Researcher: The target is an inorganic diphosphatase from Bacillota: MHRHVDVIIDRALGYTDSYGTTYPINYGFVPGIIGGDGEEQDVYVLDVDKPIDRCSGKVIAIIHRRDDNETKWVIAKRPYTVKEIEEQVHFIEQYFDSYVELLVDNDIS

The starting antibody Fv, numbered sequentially along its heavy (HC) and light (LC) chains, is: VH: QVQLQESGPGLVKPSQTLSLTCSFSGFSLSTGLLRVGWIRQPSGKGLEWLAYIFWNDDKLYNPSLKSRLTISKDTSKNQVSLKITSVTAADTAVYFCARYYDPRRNYWGQGTLVTVSS VL: DIQMTQSTSSLSASVGDRVTITCRASQRINKDLAWYQQKPGKAVKLLIYYTYLLKSGVPSRFSGSGSGTDYTLTISSLQQEDFATYFCQQYRKFPFTFGQGTKLEIK

Co-folded model of the target and the binder:
């Protein structure tokens, strides 16, 4: 099962944060959906090669962190493998004990 | 759930050392780009940052107070400590500890009042 | 360090008023600016980050705008519970510094 969501971008592609990390992809949150830590659900946005303010897309994966209660969703325009997702999110997830859960597409036409 | 709680002496005499402890739960300060810092607020005045300690044990001190401040952590106890030497009445304030990571996930303790009085 | 200046320390207003609070940074902060509300004896509560994004649960009467060095918080129709002190904070560069605060008082 997968879900389409609307995302507000709060760290656009090219943003450099106070840690010195430059975001190679867009990153934001899903308004109104509360994640495991009580804040709105964060999302990594794949397949958009420019900075954007908002988008919508299909949730293709969930990133679980074994060392906290927070998860991250991943949206994309095409299928990705676990390894491809890991490479795309490594810029942040390298600092956490995390793993990727691919969501199975169960749409039947 | 992230929670932080300050504890301190309440009353300290001038020239003595003020010791504060921040006890926290719901995260560890050993990984994950996290910082814990101390901020104080004198009555009716603004917020003044004092010191931060990073997950990798890096430290940053407010330059105006640097010679009097020492921050340390004990990750096994989930505690961060701040010492302020040679206190005066100007150090009377509410002292907060806070966790910093990103704007939506910066969590504060309730604060503890410390009064410097003879 | 980046200095944050709130030129107005106190404002008087009535319920229903539109109120604007300003904040200036000593250098460009690329919209990495937060607004906090503080009631007496309490820690600060985040209202707005990235200049204009509302924290979940914050009423829509709060809004923010600005760019470069000049930023504003607006309350479109003041409510009884909005009488508090408001701080801006930059998070562009560590250490994250605060403005001096603007106390919003009942007229």
């Amino acid at each position: 099962m997968h879900r389409h969501v609307d995302v507000i971008i709060d760290r656009a592609l090219g943003y450099t944060d106070s840690y010195g990390t430059t975001y190679p992809i867009n990153y934001g949150f899903v308004p109104g959906i509360i994640g495991g830590d009580g804040e709105e659900q964060d999302v990594y946005v794949l397949d958009v090669d420019k900075p954007i303010d908002r988008c919508s897309g299909k949730v293709i994966a969930i990133i679980h962190r074994r060392d906290d209660n927070e998860t991250k969703w991943v949206i994309a325009k095409r299928p990705y493998t676990v390894k491809e997702i890991e490479e795309q999110v490594h810029f942040i997830e390298q600092y956490f004990d995390s793993y990727v859960e691919l969501l199975v597409d169960n749409d039947i036409s | 759930q992230v929670q932080l709680q300050e504890s301190g002496p309440g009353l300290v005499k001038p020239s003595q050392t003020l010791s504060l402890t921040c006890s926290f739960s719901g995260f560890s300060l050993s990984t994950g780009l996290l910082r814990v810092g101390w901020i104080r607020q004198p009555s009716g005045k603004g917020l003044e940052w004092l010191a931060y300690i990073f997950w990798n044990d890096d430290k940053l001190y407010n330059p105006s107070l640097k010679s009097r401040l020492t921050i340390s952590k004990d990750t096994s106890k989930n505690q961060v400590s701040l010492k302020i030497t040679s206190v005066t009445a100007a150090d009377t304030a509410v002292y907060f500890c806070a966790r910093y990571y990103d704007p939506r996930r910066n969590y504060w303790g309730q604060g503890t009042l410390v009064t410097v009085s003879s | 360090d980046i200095q944050m200046t709130q030129s107005t320390s106190s404002l008087s207003a009535s319920v229903g008023d539109r109120v604007t609070i300003t904040c200036r940074a000593s250098q460009r902060i690329n919209k990495d600016l937060a607004w906090y509300q503080q009631k007496p004896g309490k820690a600060v509560k985040l209202l707005i980050y990235y200049t204009y994004l509302l924290k979940s649960g914050v009423p829509s009467r709060f809004s923010g705008s600005g760019s470069g060095t000049d930023y504003t918080l607006t309350i479109s129709s003041l409510q009884q519970e909005d009488f508090a002190t408001y701080f801006c904070q930059q998070y562009r560069k560590f250490p994250f510094t605060f403005g001096q605060g603007t106390k919003l008082e009942i007229k």

Modeller: All structures and outcomes here are predictions, not measurements, and real binding may differ.

Researcher: What does HC L33→T / LC S56→E do?

Modeller: HC L33 rests against target Y19 and Y95, with a backbone hydrogen bond to Y19, and LC S56 touches target E40. The candidate is predicted to bind far worse, so the start remains the reference. No reliable pose emerges. Lost hydrophobic contact or repulsion from E40 could be responsible.

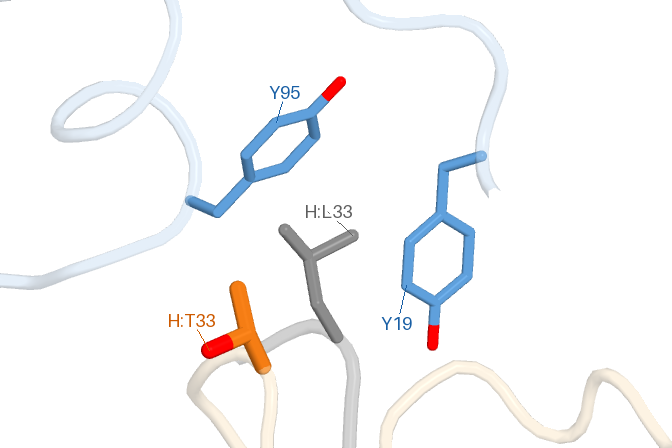
HC L33→T beside target Y19 and Y95, with the old side chain gray, the new one orange and target residues blue. Dashes in these pictures mark polar contacts in a single prediction; the text goes by what most predictions agree on, which may be fewer bonds.

Researcher: And HC R105→K / LC S56→T?

Modeller: HC R105, in CDR-H3, forms salt bridges with target D37, D42 and E70, while LC S56 meets target E40. Predicted binding is about level, and the reference stays. Lysine keeps those bridges and threonine hydrogen-bonds to E40, suggesting that either positive side chain suits this acidic cluster.

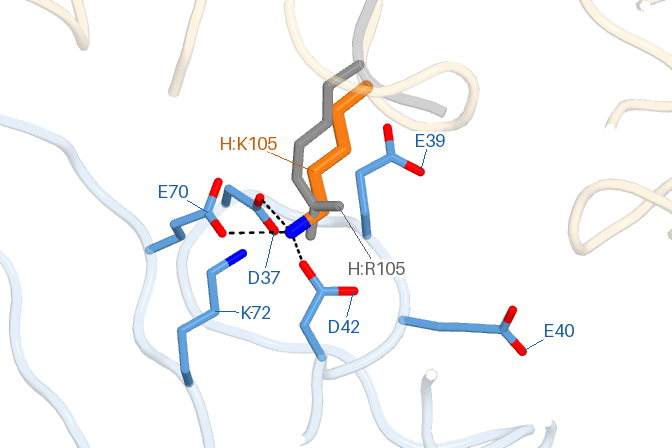
HC R105→K among target D37, E39, D42 and E70.

Researcher: What about HC R35→E / LC R92→K?

Modeller: HC R35 lies against target Y19, and LC R92 hydrogen-bonds to the backbone of target T16. This candidate comes out ahead in the prediction and becomes the reference. Glutamate hydrogen-bonds to Y19, which also gains contact with HC F54 and LC F94, while lysine only grazes target S18. Closer packing around Y19 may explain the gain, though neither change is isolated.

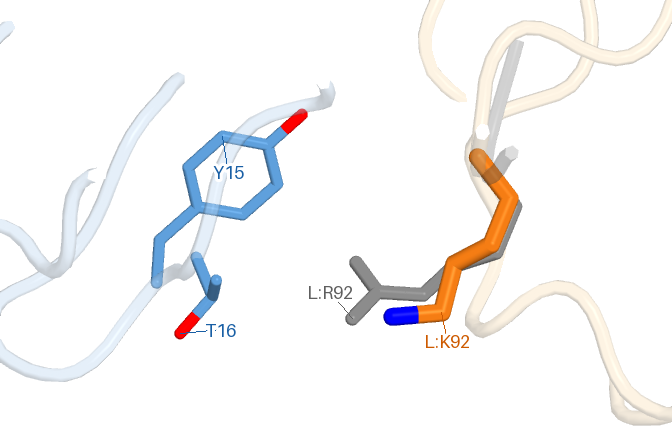
LC R92→K near target Y15 and T16.

Researcher: How does HC L34→V / LC Y49→W fare?

Modeller: HC L34 hardly reaches target Y19, and the framework residue LC Y49 hydrogen-bonds to target D10. The pair is expected to enhance affinity and is carried forward. Valine stays peripheral, while tryptophan keeps the D10 bond and leans on target F29. Its larger ring system plausibly adds hydrophobic contact while still donating a hydrogen bond.

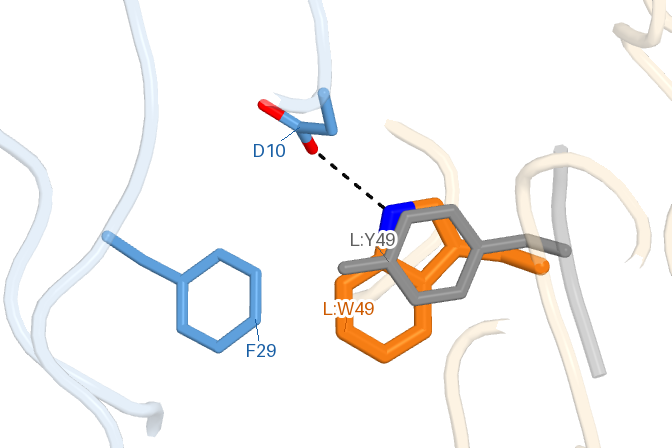
LC Y49→W with target D10 and F29.

Researcher: What happens with HC L33→N / HC Y101→T?

Modeller: HC L33 sits against target Y19 and Y95. HC Y101 hydrogen-bonds to target R65 and touches target F96. The candidate is computed to be unfavorable and is dropped. Asparagine preserves leucine's contacts, but threonine loses both of tyrosine's. Threonine may be too short, and a polar amide may suit the aromatic patch less well.

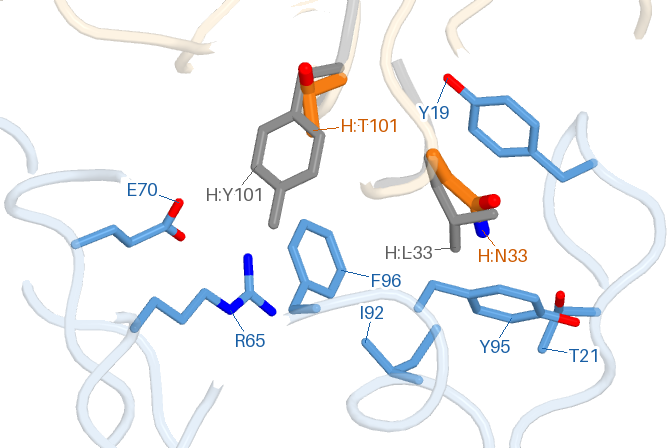
HC L33→N / HC Y101→T with target Y19, R65, Y95 and F96.

Researcher: And HC R104→N / HC R105→Y?

Modeller: HC R104 bridges to target D42, touches F29 and hydrogen-bonds to the E40 backbone. HC R105 pairs with target D37, D42 and E70. These changes are predicted to impair binding severely, so both arginines stay. The pose is too uncertain to read, but removing two positive charges probably leaves the acidic cluster without partners.

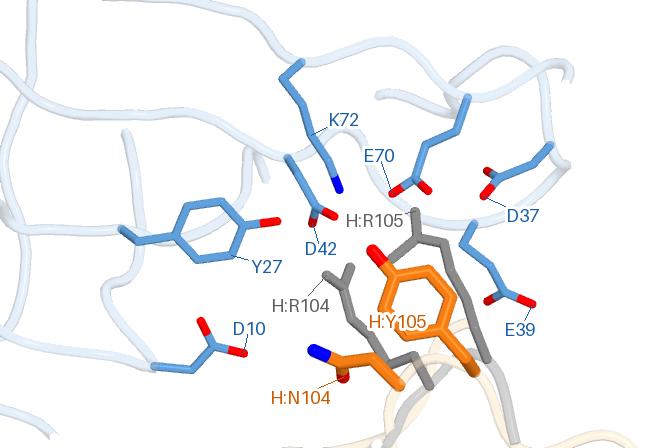
HC R104→N / HC R105→Y laid onto the reference pose, near target D37, D42 and E70.

Researcher: What of HC E35→M / LC F94→L?

Modeller: HC E35 hydrogen-bonds to target Y19, and LC F94 lies against target S18 and Y19. Expected affinity is essentially unchanged, and the reference holds. Both new side chains merely brush the target. The glutamate's bond therefore looks dispensable, and the earlier gain may have owed more to removing arginine.

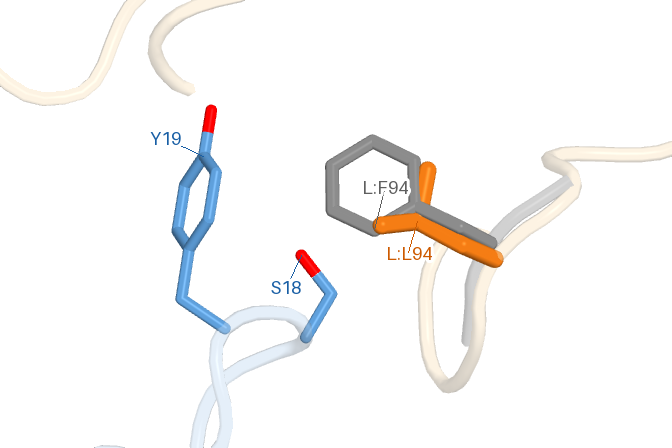
LC F94→L beside target S18 and Y19.

Researcher: How about HC V34→Y / LC W49→R?

Modeller: HC V34 scarcely meets target Y19, while LC W49 engages target D10 and F29. The candidate comes out behind in the prediction and is set aside. Tyrosine reaches target D68 and F96, and arginine forms a salt bridge with D10. However, position 49 loses F29, and HC Y107 loses its hydrogen bond to target E39. Those losses may outweigh the additions.

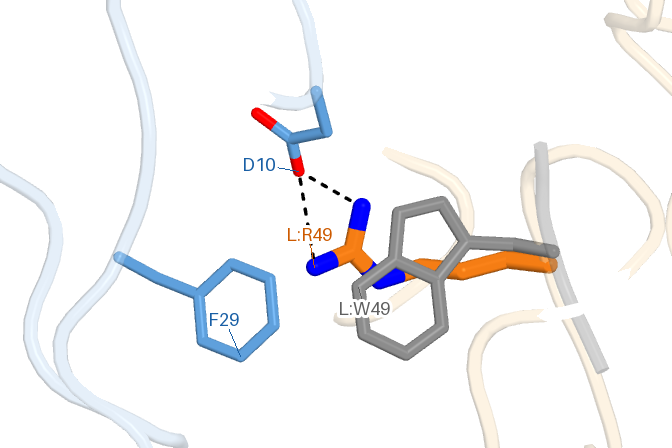
LC W49→R with target D10 and F29.

Researcher: What does HC L33→Y / LC W49→F give?

Modeller: HC L33 contacts target Y19 and Y95, and LC W49 bonds to target D10 beside F29. This pair is expected to reduce affinity and is not kept. Tyrosine adds hydrogen bonds to target D17 and T21 and packs more widely. Phenylalanine retains F29 but has no donor for D10. That lost bond may be the cost, or tyrosine may fit less well than its contacts suggest.

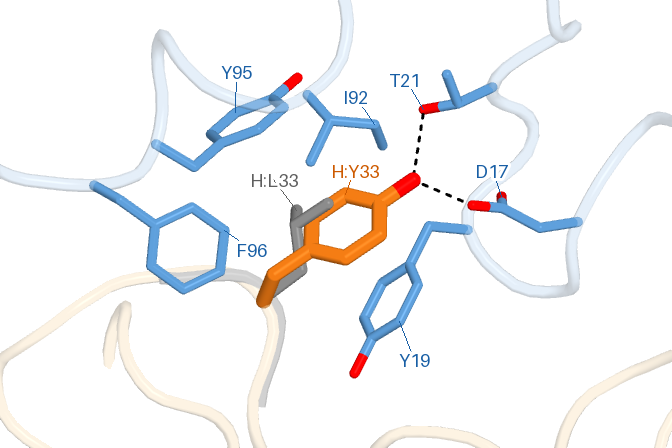
HC L33→Y among target D17, Y19, T21, I92, Y95 and F96.

Researcher: And HC E35→I / HC Y101→K?

Modeller: HC E35 bonds to target Y19, and HC Y101 contacts target R65 and F96. The changes are predicted to improve binding, making this the reference. Isoleucine only skims Y19, while lysine forms salt bridges with target D68 and E70. Pairing with those acids probably outweighs the like charge of nearby R65, although isoleucine may contribute too.

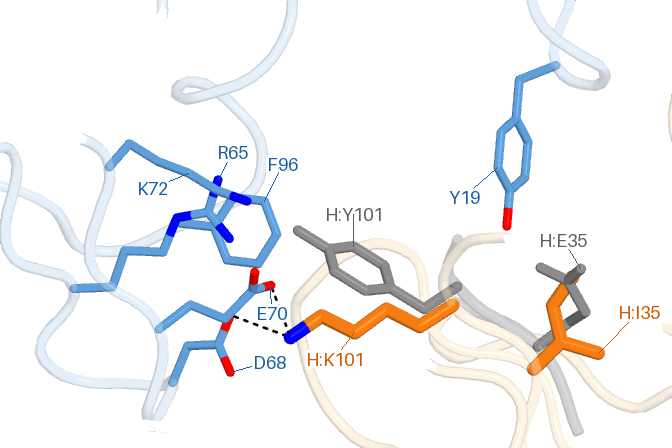
HC E35→I / HC Y101→K with target Y19, R65, D68, E70 and F96.

Researcher: What follows from HC K101→L / LC L53→T?

Modeller: HC K101 holds those bridges, and LC L53 rests on target I8 and D10. The candidate falls far behind in the prediction, leaving the reference in place. Leucine hardly reaches target E70, and threonine touches target F29 instead. Losing the salt bridges is a likely cause, perhaps compounded by altered packing.

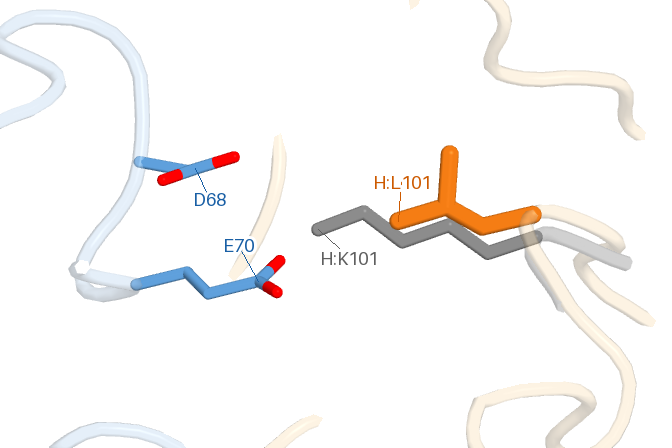
HC K101→L near target D68 and E70.

Researcher: How does LC D32→N / LC K92→F do?

Modeller: LC D32 hydrogen-bonds to target Y15, and in this reference LC K92 bonds to the target T16 backbone. The pair is computed to be strongly unfavorable and is discarded. Asparagine bonds to target R11, and phenylalanine settles against Y15. Elsewhere, LC W49 loses its bond to target D10 and HC R104 loses target F29, suggesting a disruptive shift across the interface.

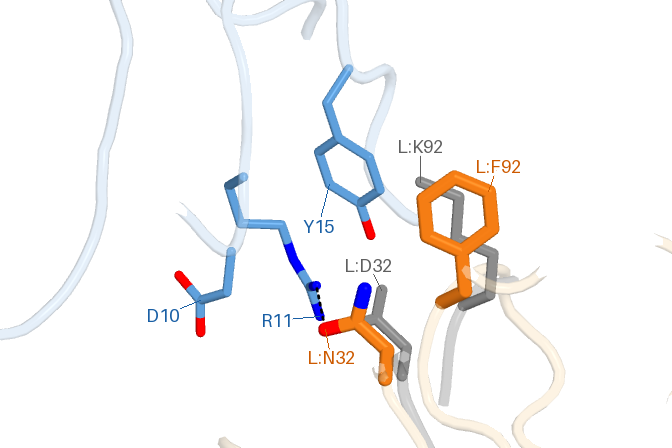
LC D32→N / LC K92→F near target D10, R11 and Y15, with the old binder laid onto the new pose.

Researcher: What about HC R105→N / LC Y91→V?

Modeller: HC R105 bridges target D37, D42 and E70, whereas LC Y91 only grazes target Y15 and S18. This candidate is predicted to bind much worse, and the reference stands. There is no dependable pose. Losing the charge at 105 is the likelier cause, since lysine is tolerated there, but the valine could also matter.

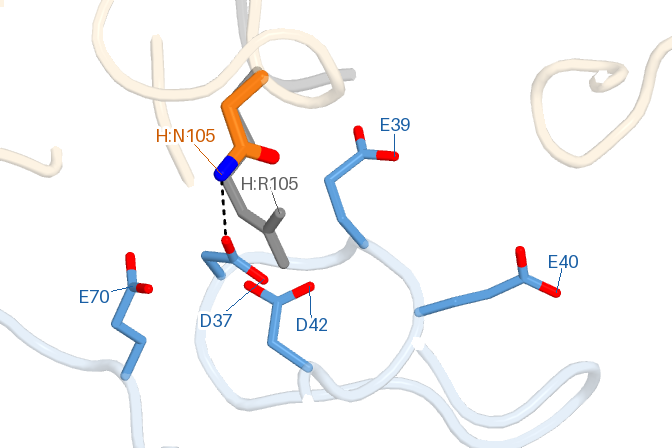
HC R105→N with target D37, E39, D42 and E70.

Researcher: And LC Y50→M / LC Y52→N?

Modeller: In CDR-L2, Y50 touches target D10 and Y52 just brushes target D53. The prediction is roughly a tie, so neither change is adopted. Methionine contacts target Y15, and asparagine has no consistent partner. Neither ring appears essential.

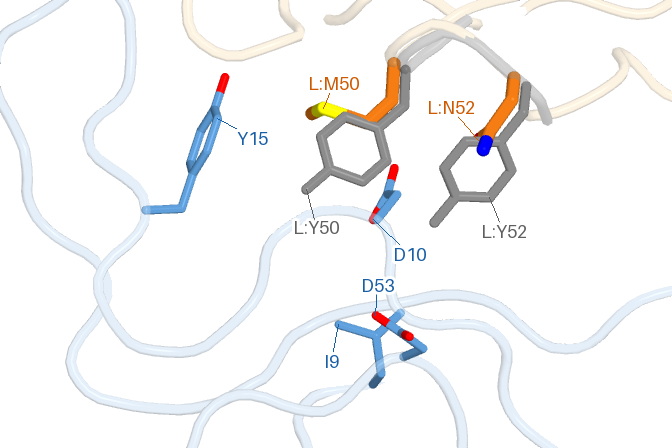
LC Y50→M / LC Y52→N near target D10, Y15 and D53.

Researcher: What comes of HC F54→I / LC K92→E?

Modeller: HC F54 lies against target Y19, and LC K92 bonds to the target T16 backbone. The changes are expected to reduce affinity and are not retained. Isoleucine loses steady contact, neighboring HC W55 also leaves Y19, and glutamate only skirts target D17 and S18. Weaker aromatic packing and an acid near D17 could both contribute.

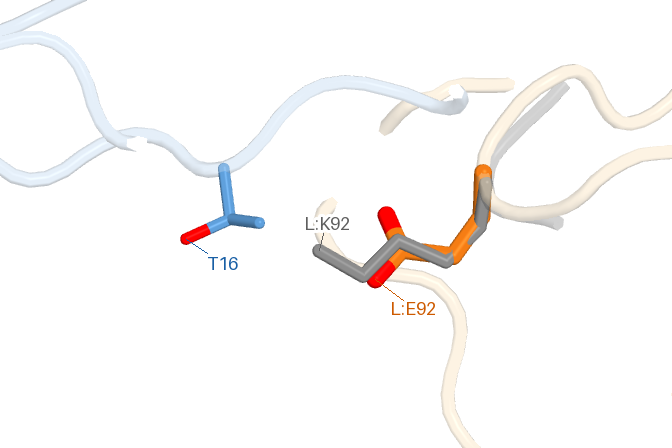
LC K92→E beside target T16.

Researcher: Which design is best overall?

Modeller: The one carrying HC L34→V / HC R35→I / HC Y101→K / LC Y49→W / LC R92→K. It is predicted to bind far better than the start, with a confidently modelled interface: VH: QVQLQESGPGLVKPSQTLSLTCSFSGFSLSTGLVIVGWIRQPSGKGLEWLAYIFWNDDKLYNPSLKSRLTISKDTSKNQVSLKITSVTAADTAVYFCARYKDPRRNYWGQGTLVTVSS VL: DIQMTQSTSSLSASVGDRVTITCRASQRINKDLAWYQQKPGKAVKLLIWYTYLLKSGVPSRFSGSGSGTDYTLTISSLQQEDFATYFCQQYKKFPFTFGQGTKLEIK

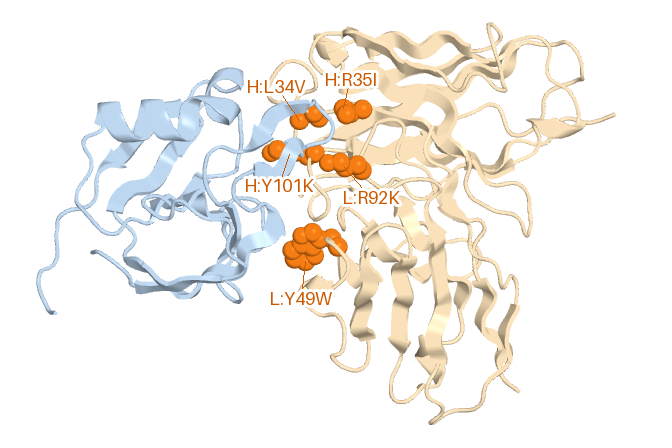
The final complex, with the target pale blue, the binder pale orange and side chains that differ from the start as orange spheres.

Researcher: What does this target want from a binder?

Modeller: The predictions favor positive side chains at HC 101, 104 and 105, facing target D37, D42, D68 and E70. They also favor leucine at HC 33 and aromatic rings at HC 54 and 55, around target Y19 and Y95. LC 49 does best with an aromatic hydrogen-bond donor, with tryptophan reaching both target D10 and F29. LC D32, L53 and K92 appear worth keeping, whereas LC 50, 52, 56 and 94 tolerate some substitution, as does HC 35.

Because the changes come in pairs, these individual roles are inferences. The predictions argue against removing positive charge from CDR-H3, thinning the heavy-chain aromatic packing around target Y19, or placing acids at LC 56 or 92, and extra contacts alone do not guarantee better predicted binding.